The target is a DUF2188 domain-containing protein from Alphaproteobacteria.

Target sequence: MTDFTVVARHGLWMLVDDEDDAELGAYASQAEALKAAGDHARVDQEPRHVLIQDPGGDWDEELVEPAPLH

Starting binder: MRRLRRLYELLRGVPEGNEELRRAYEELMRLASDPGALARVIKRAIRRNIMAGVRFRRRVKAPRGRRIAQRFLAELRDILEEVARASQ

Co-folded model of the target and the binder:
């Protein structure tokens, strides 16, 4: 199962695929990055555990529901 | 990375008669010959431990336990950053 990391970088929030370390996108807000994680989870319809690193370097975790197939 | 390579060299002489150990050698050899793949595996393992630490911190009520969790997470952050730099 592929999980994600959302990390603050240079005023943006970067979405990373934890399986292959691929940068999937950069977003203006944490909420947009988490929504994008849900979009990527659409393919297998499983919730994803997303690590979040804030600008101060602190960690948190969110469970992100997959975006609906339609 | 030096420690995984050293482990590989140490284990090369032991695979006869144990197919699981032979497969472990082959996987270590594959990872050692592809530094990018090794870095990805290491980063993935570190992120799993960060996740476990975050969940442990969420459950712990005692201030000392929370401080231990924060130190653990800070150390893992530092290691993850070091691995990222080394894999550029």
């Amino acid at each position: 199962m592929t999980d994600f990391t959302v990390v603050a970088r240079h005023g943006l929030w970067m979405l990373v695929d934890d399986e292959d370390d691929a940068e999937l996108g950069a977003y203006a807000s944490q909420a947009e990055a988490l929504k994008a994680a849900g979009d990527h989870a659409r393919v297998d319809q499983e919730p994803r555990h997303v690590l979040i690193q804030d600008p101060g370097g602190d960690w948190d975790e969110e469970l992100v529901e997959p975006a609906p197939l339609h | 990375m030096r420690r995984l390579r050293r482990l590989y060299e140490l284990l090369r002489g032991v695979p006869e008669g144990n197919e699981e150990l032979r497969r472990a050698y082959e996987e270590l050899m594959r990872l050692a010959s592809d530094p990018g793949a090794l870095a990805r595996v290491i980063k993935r393992a570190i992120r799993r431990n960060i996740m476990a630490g975050v969940r442990f911190r969420r459950r712990v009520k005692a201030p000392r336990g929370r401080r231990i969790a924060q130190r653990f997470l800070a150390e893992l952050r530092d290691i993850l950053e070091e691995v990222a730099r080394a894999s550029q």

All structures and binding effects here are model predictions, so experiments could show something different.

Trial 1 is I50L/M51A, and the modeled complex suggests much looser binding than the starting design has. Both positions are on binder helix 3, where I50 lies against target L51 and W59, and M51 against target H49, L51 and E61. The variant cannot be placed reliably, and neither edit can be blamed alone.

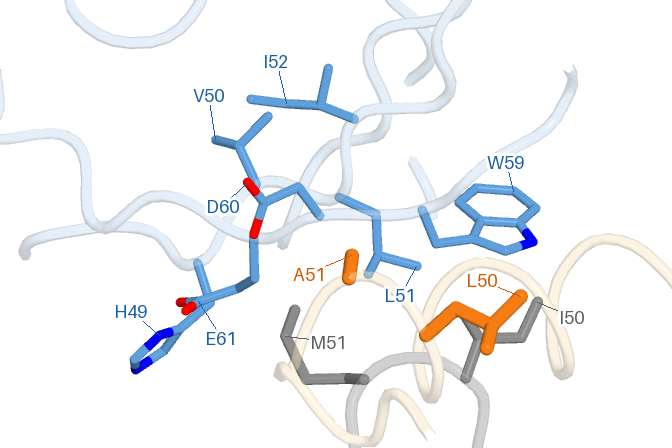
I50L/M51A laid onto the earlier pose near target H49, L51, W59 and E61, with old side chains gray, new ones orange and target residues blue. The close-ups each come from a single predicted structure, whose polar contacts are dashed; some don't hold up in repeat predictions, and the text doesn't count them.

Once R48Y is introduced in trial 2, the predicted interaction weakens sharply. The arginine, on helix 3, has no lasting target contact, and the tyrosine variant has no dependable pose, so contacts don't explain the drop.

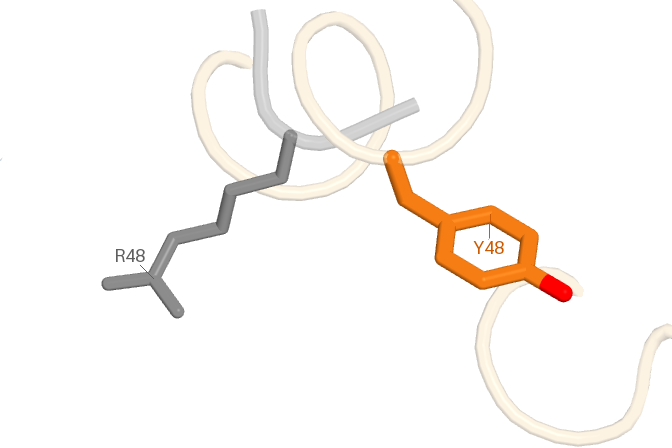
R48Y, with no target residue close enough to draw.

For trial 3, I50L/P63A, the computed verdict is strongly destabilizing for binding, and the pose is uncertain. P63, on helix 4, has no steady contact. Leucine branches differently from isoleucine and might fit target L51 and W59 less well, but removing a proline could also alter the binder's shape.

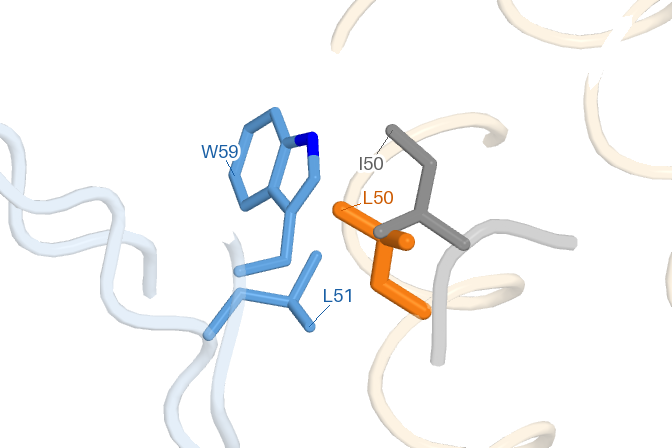
I50L laid onto the earlier pose beside target L51 and W59.

Trial 4 is L73F, which the model suggests loosens binding. L73, on helix 4, only grazes target W59. A phenyl ring may be too bulky here, though without a trustworthy pose that is a guess.

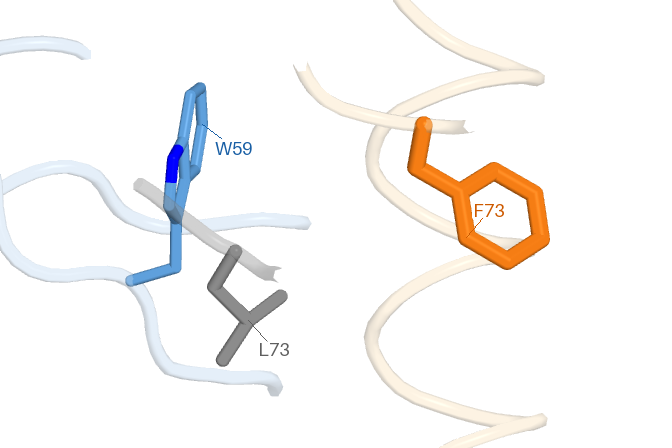
L73F laid onto the earlier pose near target W59.

With L7K/M51A in trial 5, the predicted interaction strengthens, and this design becomes the incumbent. Position 7, on helix 1, stays off the interface. Alanine trades methionine's packing for light contact with target T2, L51 and E61. Binder R44 gains contact with target D18, while binder R58 loses its salt bridge to E61. A smaller residue may let helix 3 seat better, but M51A also appeared in trial 1 and is not isolated here.

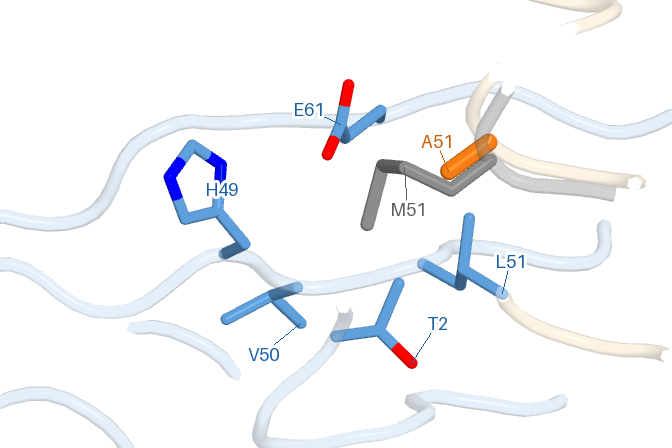
M51A among target T2, H49, L51 and E61.

For trial 6, R77T, the predicted verdict is stabilizing, and the edit is carried forward. The long arginine on helix 4 rests on target G57, whereas threonine hydrogen-bonds to target W59. A short polar group seems well placed beside this tryptophan, which already has nonpolar binder residues against it.

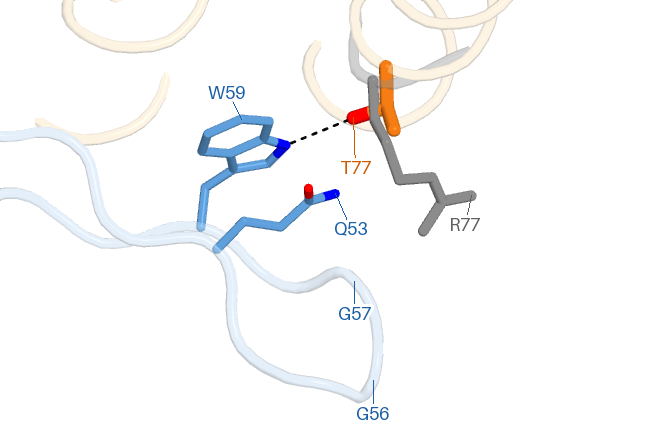
R77T near target Q53, G57 and W59.

Trial 7 combines R40F/R55K/R58A/L80Y, and the modeled complex suggests far looser binding than the incumbent's. F40 still lies on target D20 and D21, and Y80 on W59. However, K55 only brushes target M1 and E61, losing arginine's salt bridge to E61. A58 gives up both the salt bridge to target D60 and the hydrogen bond to the E61 backbone. Poorer pairing with this acidic strand is a plausible cause, though four edits share the result.

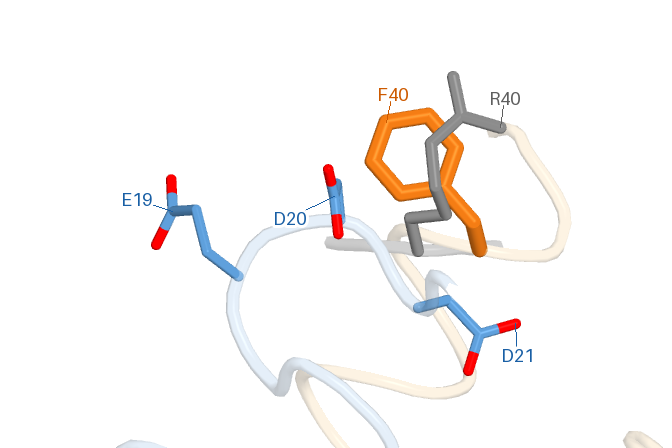
R40F beside target E19, D20 and D21.

Once R48F/I50L/R55K/R58M is introduced in trial 8, the predicted interaction weakens greatly and no reliable pose emerges. The edits replace R48, which by now rests on target M1, along with I50 and the arginines that pair with target D60 and E61. Again, lost charge pairing may contribute.

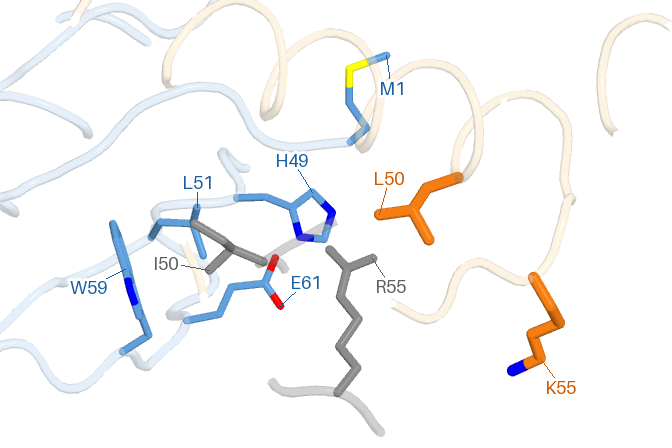
I50L and R55K laid onto the earlier pose near target M1, L51, W59 and E61.

For trial 9, R55I alone, the computed verdict is strongly destabilizing. The model cannot settle on a pose, but isoleucine has neither the reach nor the charge to pair with target E61. This single edit suggests that R55's salt bridge matters.

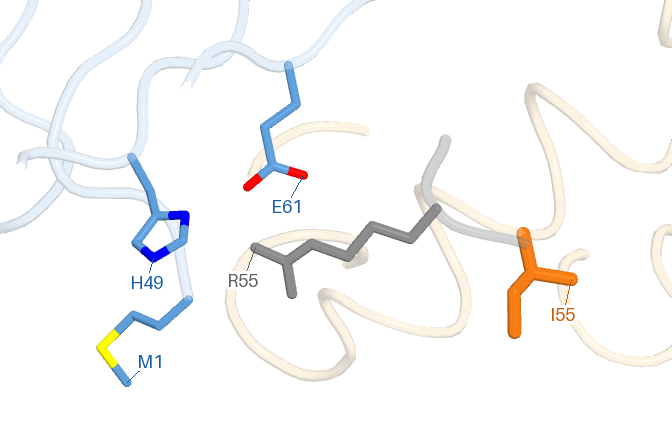
R55I near target M1, H49 and E61.

Trial 10 is L10E/A24E/L38P/R48Y. The modeled complex suggests tighter binding, and all four edits enter the incumbent. E10 on helix 1 and P38 in a loop stay clear of the target, while E24 on helix 2 just reaches target M1. Y48 covers target M1 and T2, where arginine lay on M1 only. Binder A51 settles against T2, R55 hydrogen-bonds to the M1 backbone and R58 regains its E61 salt bridge, although R40 loses contact with target D21, and R47 with L51.

A broad ring against the target's N-terminus looks useful. Yet R48Y alone fared badly in trial 2, so any benefit probably depends on other edits, perhaps the room left by M51A.

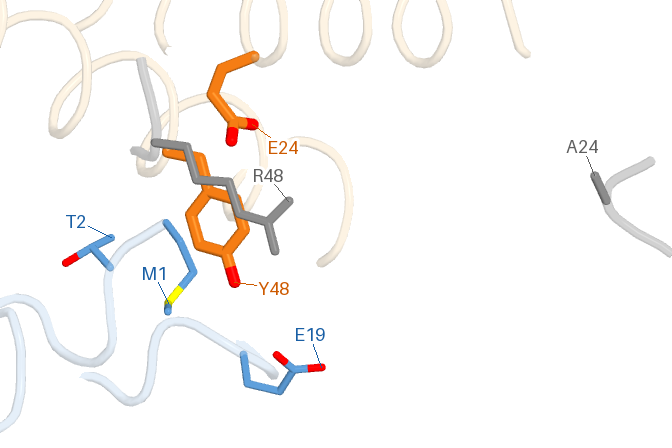
R48Y and A24E near target M1, T2 and E19.

Once Y48Q is introduced in trial 11, the predicted interaction weakens. Glutamine keeps contact with target M1 and hydrogen-bonds to M1 and T2, but the ring's packing on T2 is gone. Binder A51 also leaves T2, and R44 and R55 lose their hydrogen bonds to the backbones of target E19 and M1. The new polar contacts apparently don't make up for this.

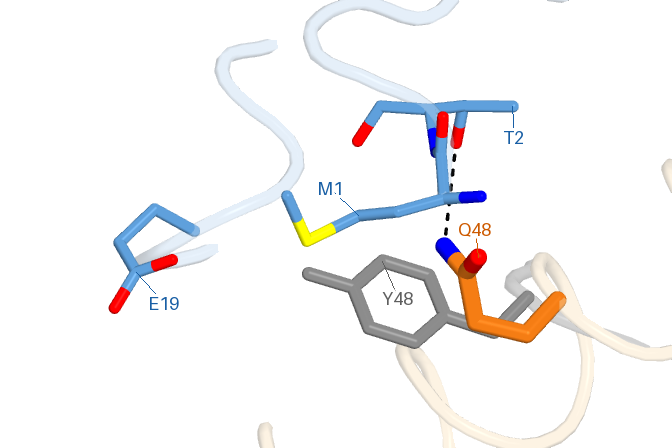
Y48Q beside target M1, T2 and E19.

For trial 12, R47L, the predicted verdict is roughly neutral, and the incumbent stays. This helix 3 arginine forms salt bridges with target D18 and D21. Leucine loses them but lies against D18 and target L51, while binder R44 gives up some contacts. Nonpolar packing may offset the lost charge pairs, so not every salt bridge seems essential.

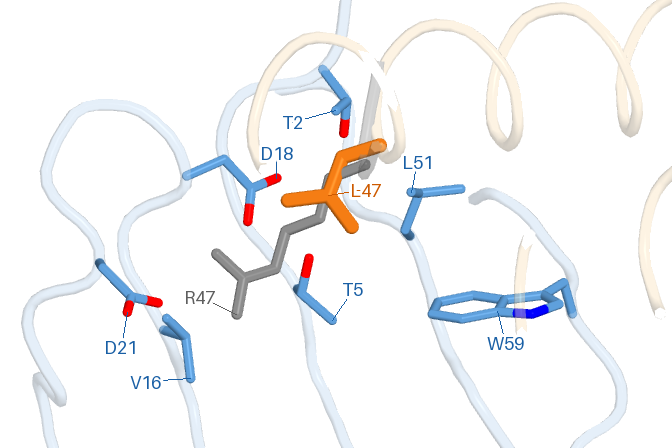
R47L among target T5, V16, D18, D21 and L51.

Trial 13 is Y48Q/A51M, which the model suggests loosens binding greatly. Q48 still touches target M1 and T2, and methionine extends alanine's contacts to target H49 and E61. Binder R55 shifts its hydrogen bond from M1 to H49, while K43 and R44 lose packing on target D21 and D18. The drop exceeds that of Y48Q alone, suggesting that methionine is a liability in this background despite touching more of the target.

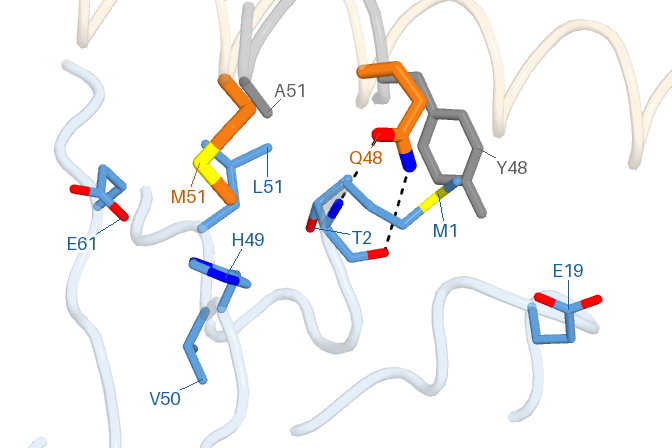
Y48Q/A51M near target M1, T2, H49, L51 and E61.

With Y48D in trial 14, the predicted interaction weakens sharply. Aspartate touches target M1 and hydrogen-bonds to the T2 backbone, but no longer packs on T2. Binder K43 and R44 lose contacts along target D18, E19 and D21. Besides removing the ring, the edit puts a negative charge near an acidic loop, which may be why it fares worse than glutamine.

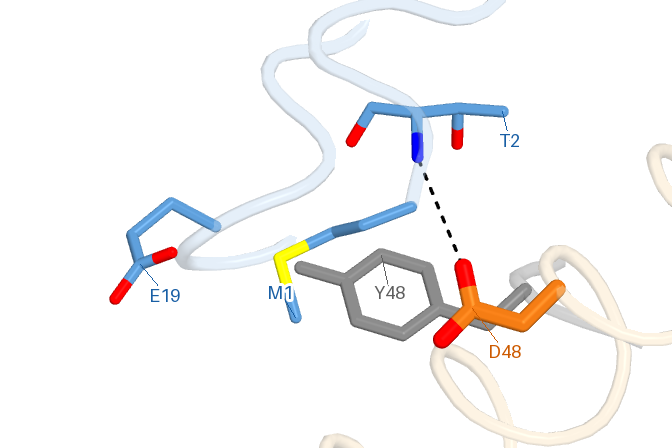
Y48D beside target M1, T2 and E19.

For trial 15, R47I/A51S/R58A/T77D, the computed verdict is strongly destabilizing, with no credible pose. The edits remove arginines paired with target D18, D21, D60 and E61, put a hydroxyl by target L51 and replace the threonine bonded to W59 with an acid. Their effects can't be separated, but the charge shift seems ill suited to so acidic a target.

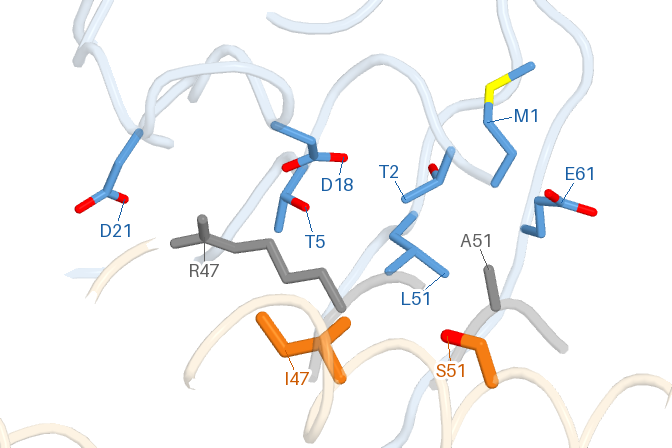
R47I and A51S laid onto the earlier pose near target T2, D18, D21 and L51.

Trial 16 is L80I, and the modeled complex suggests essentially unchanged binding, so the incumbent stays. Leucine on helix 4 lies against target W59, while isoleucine makes no steady contact. That contact therefore appears to contribute little.

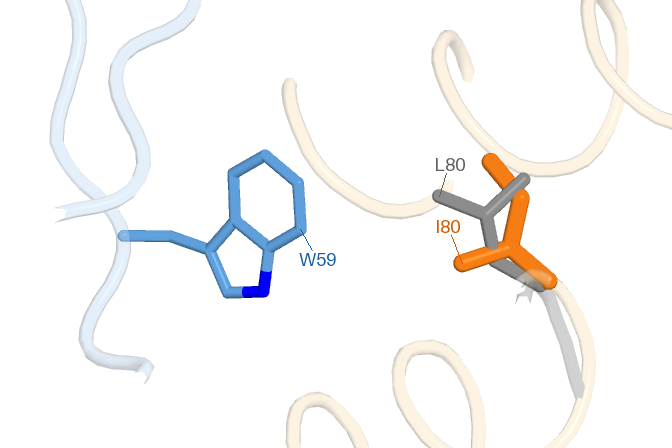
L80I near target W59.

Once N18D/Y48R/I50L/A51M is introduced in trial 17, the predicted interaction weakens. The binder's new D18 is in a loop off the interface. R48 only skims target M1 and T2, and R55 again swaps its hydrogen bond from target M1 to H49. M51 spreads over target T2, H49, V50, L51 and E61. L50 keeps isoleucine's partners, so leucine can fit there, and a poorer hold on the N-terminus may be the larger problem.

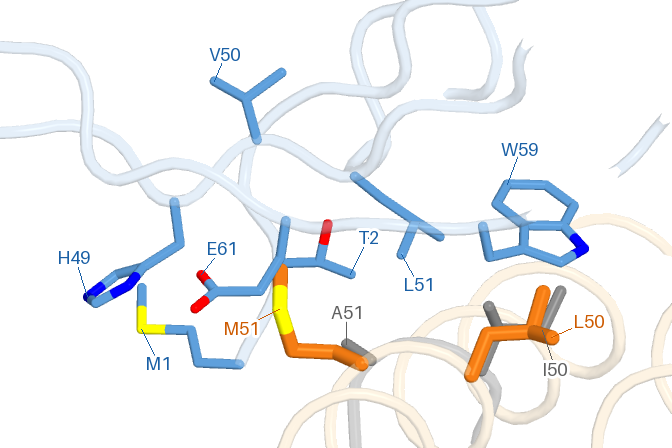
A51M and I50L near target T2, H49, L51, W59 and E61.

For trial 18, V54A, the predicted verdict is strongly destabilizing. Valine on helix 3 sits against target W59 and D60, whereas alanine hardly reaches W59. Binder K43 and R44 also lose contacts around target D18, E19 and D21, hinting that valine's bulk helps position the whole helix.

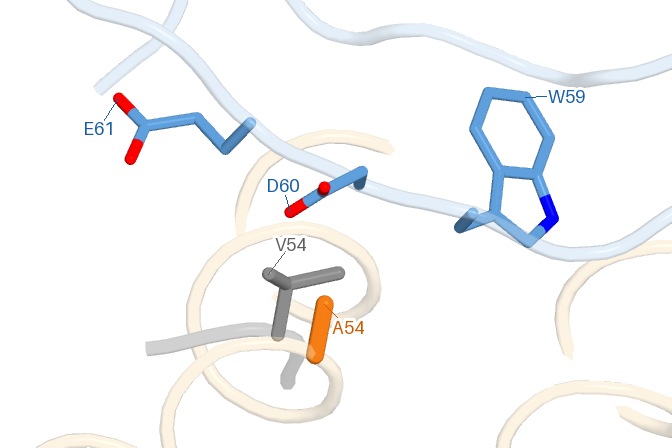
V54A beside target W59, D60 and E61.

Trial 19 is T77M, which the model suggests loosens binding substantially. Methionine loses the hydrogen bond to target W59 and rests on G57, as the original arginine did. Both long side chains fare worse than threonine, consistent with that hydrogen bond being valuable.

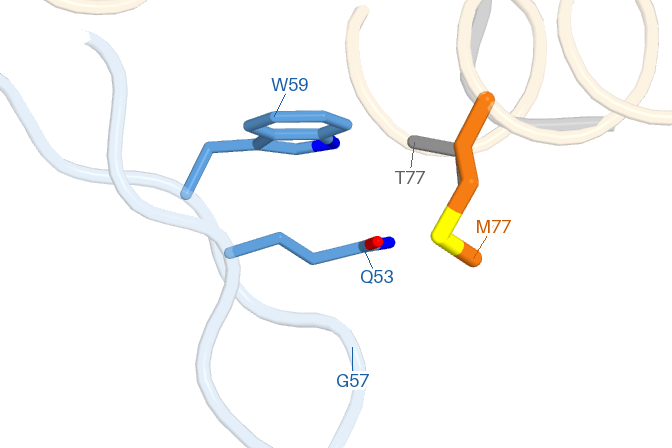
T77M near target Q53, G57 and W59.

The best design overall comes from trial 10 and carries L7K/L10E/A24E/L38P/R48Y/M51A/R77T. It is predicted to bind far better than the start, with a confidently modeled interface.

Final binder: MRRLRRKYEELRGVPEGNEELRREYEELMRLASDPGAPARVIKRAIRYNIAAGVRFRRRVKAPRGRRIAQRFLAELTDILEEVARASQ

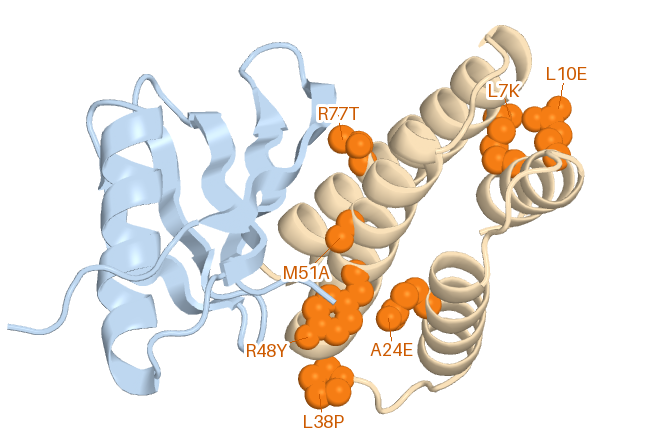
The final complex, with the target pale blue, the binder pale orange and side chains that differ from the start as orange spheres.

For this target, the predictions favor an interface carried by binder helix 3, with a nonpolar center and basic ends. In the center, I50 and V54 cover target L51 and W59, and V54 needs more bulk than alanine offers. Tyrosine at binder position 48 is favored over target M1 and T2, at least in the final background with a small alanine at 51. At one end, binder K43, R44 and R47 meet target D18, E19 and D21, though 47 tolerates leucine. At the other, R55 and R58 pair with target E61 and D60, and R57 bonds to the W59 backbone. From helix 4, a short hydrogen-bonding threonine at 77 suits W59, while 80 accepts leucine or isoleucine.

The predictions argue against trading R55 for a nonpolar residue, shrinking V54, putting glutamine or especially aspartate at 48, and using long side chains at 77 or phenylalanine at 73. Restoring methionine at 51, replacing R58 and putting leucine at 50 also look risky, but those edits were only tried alongside others.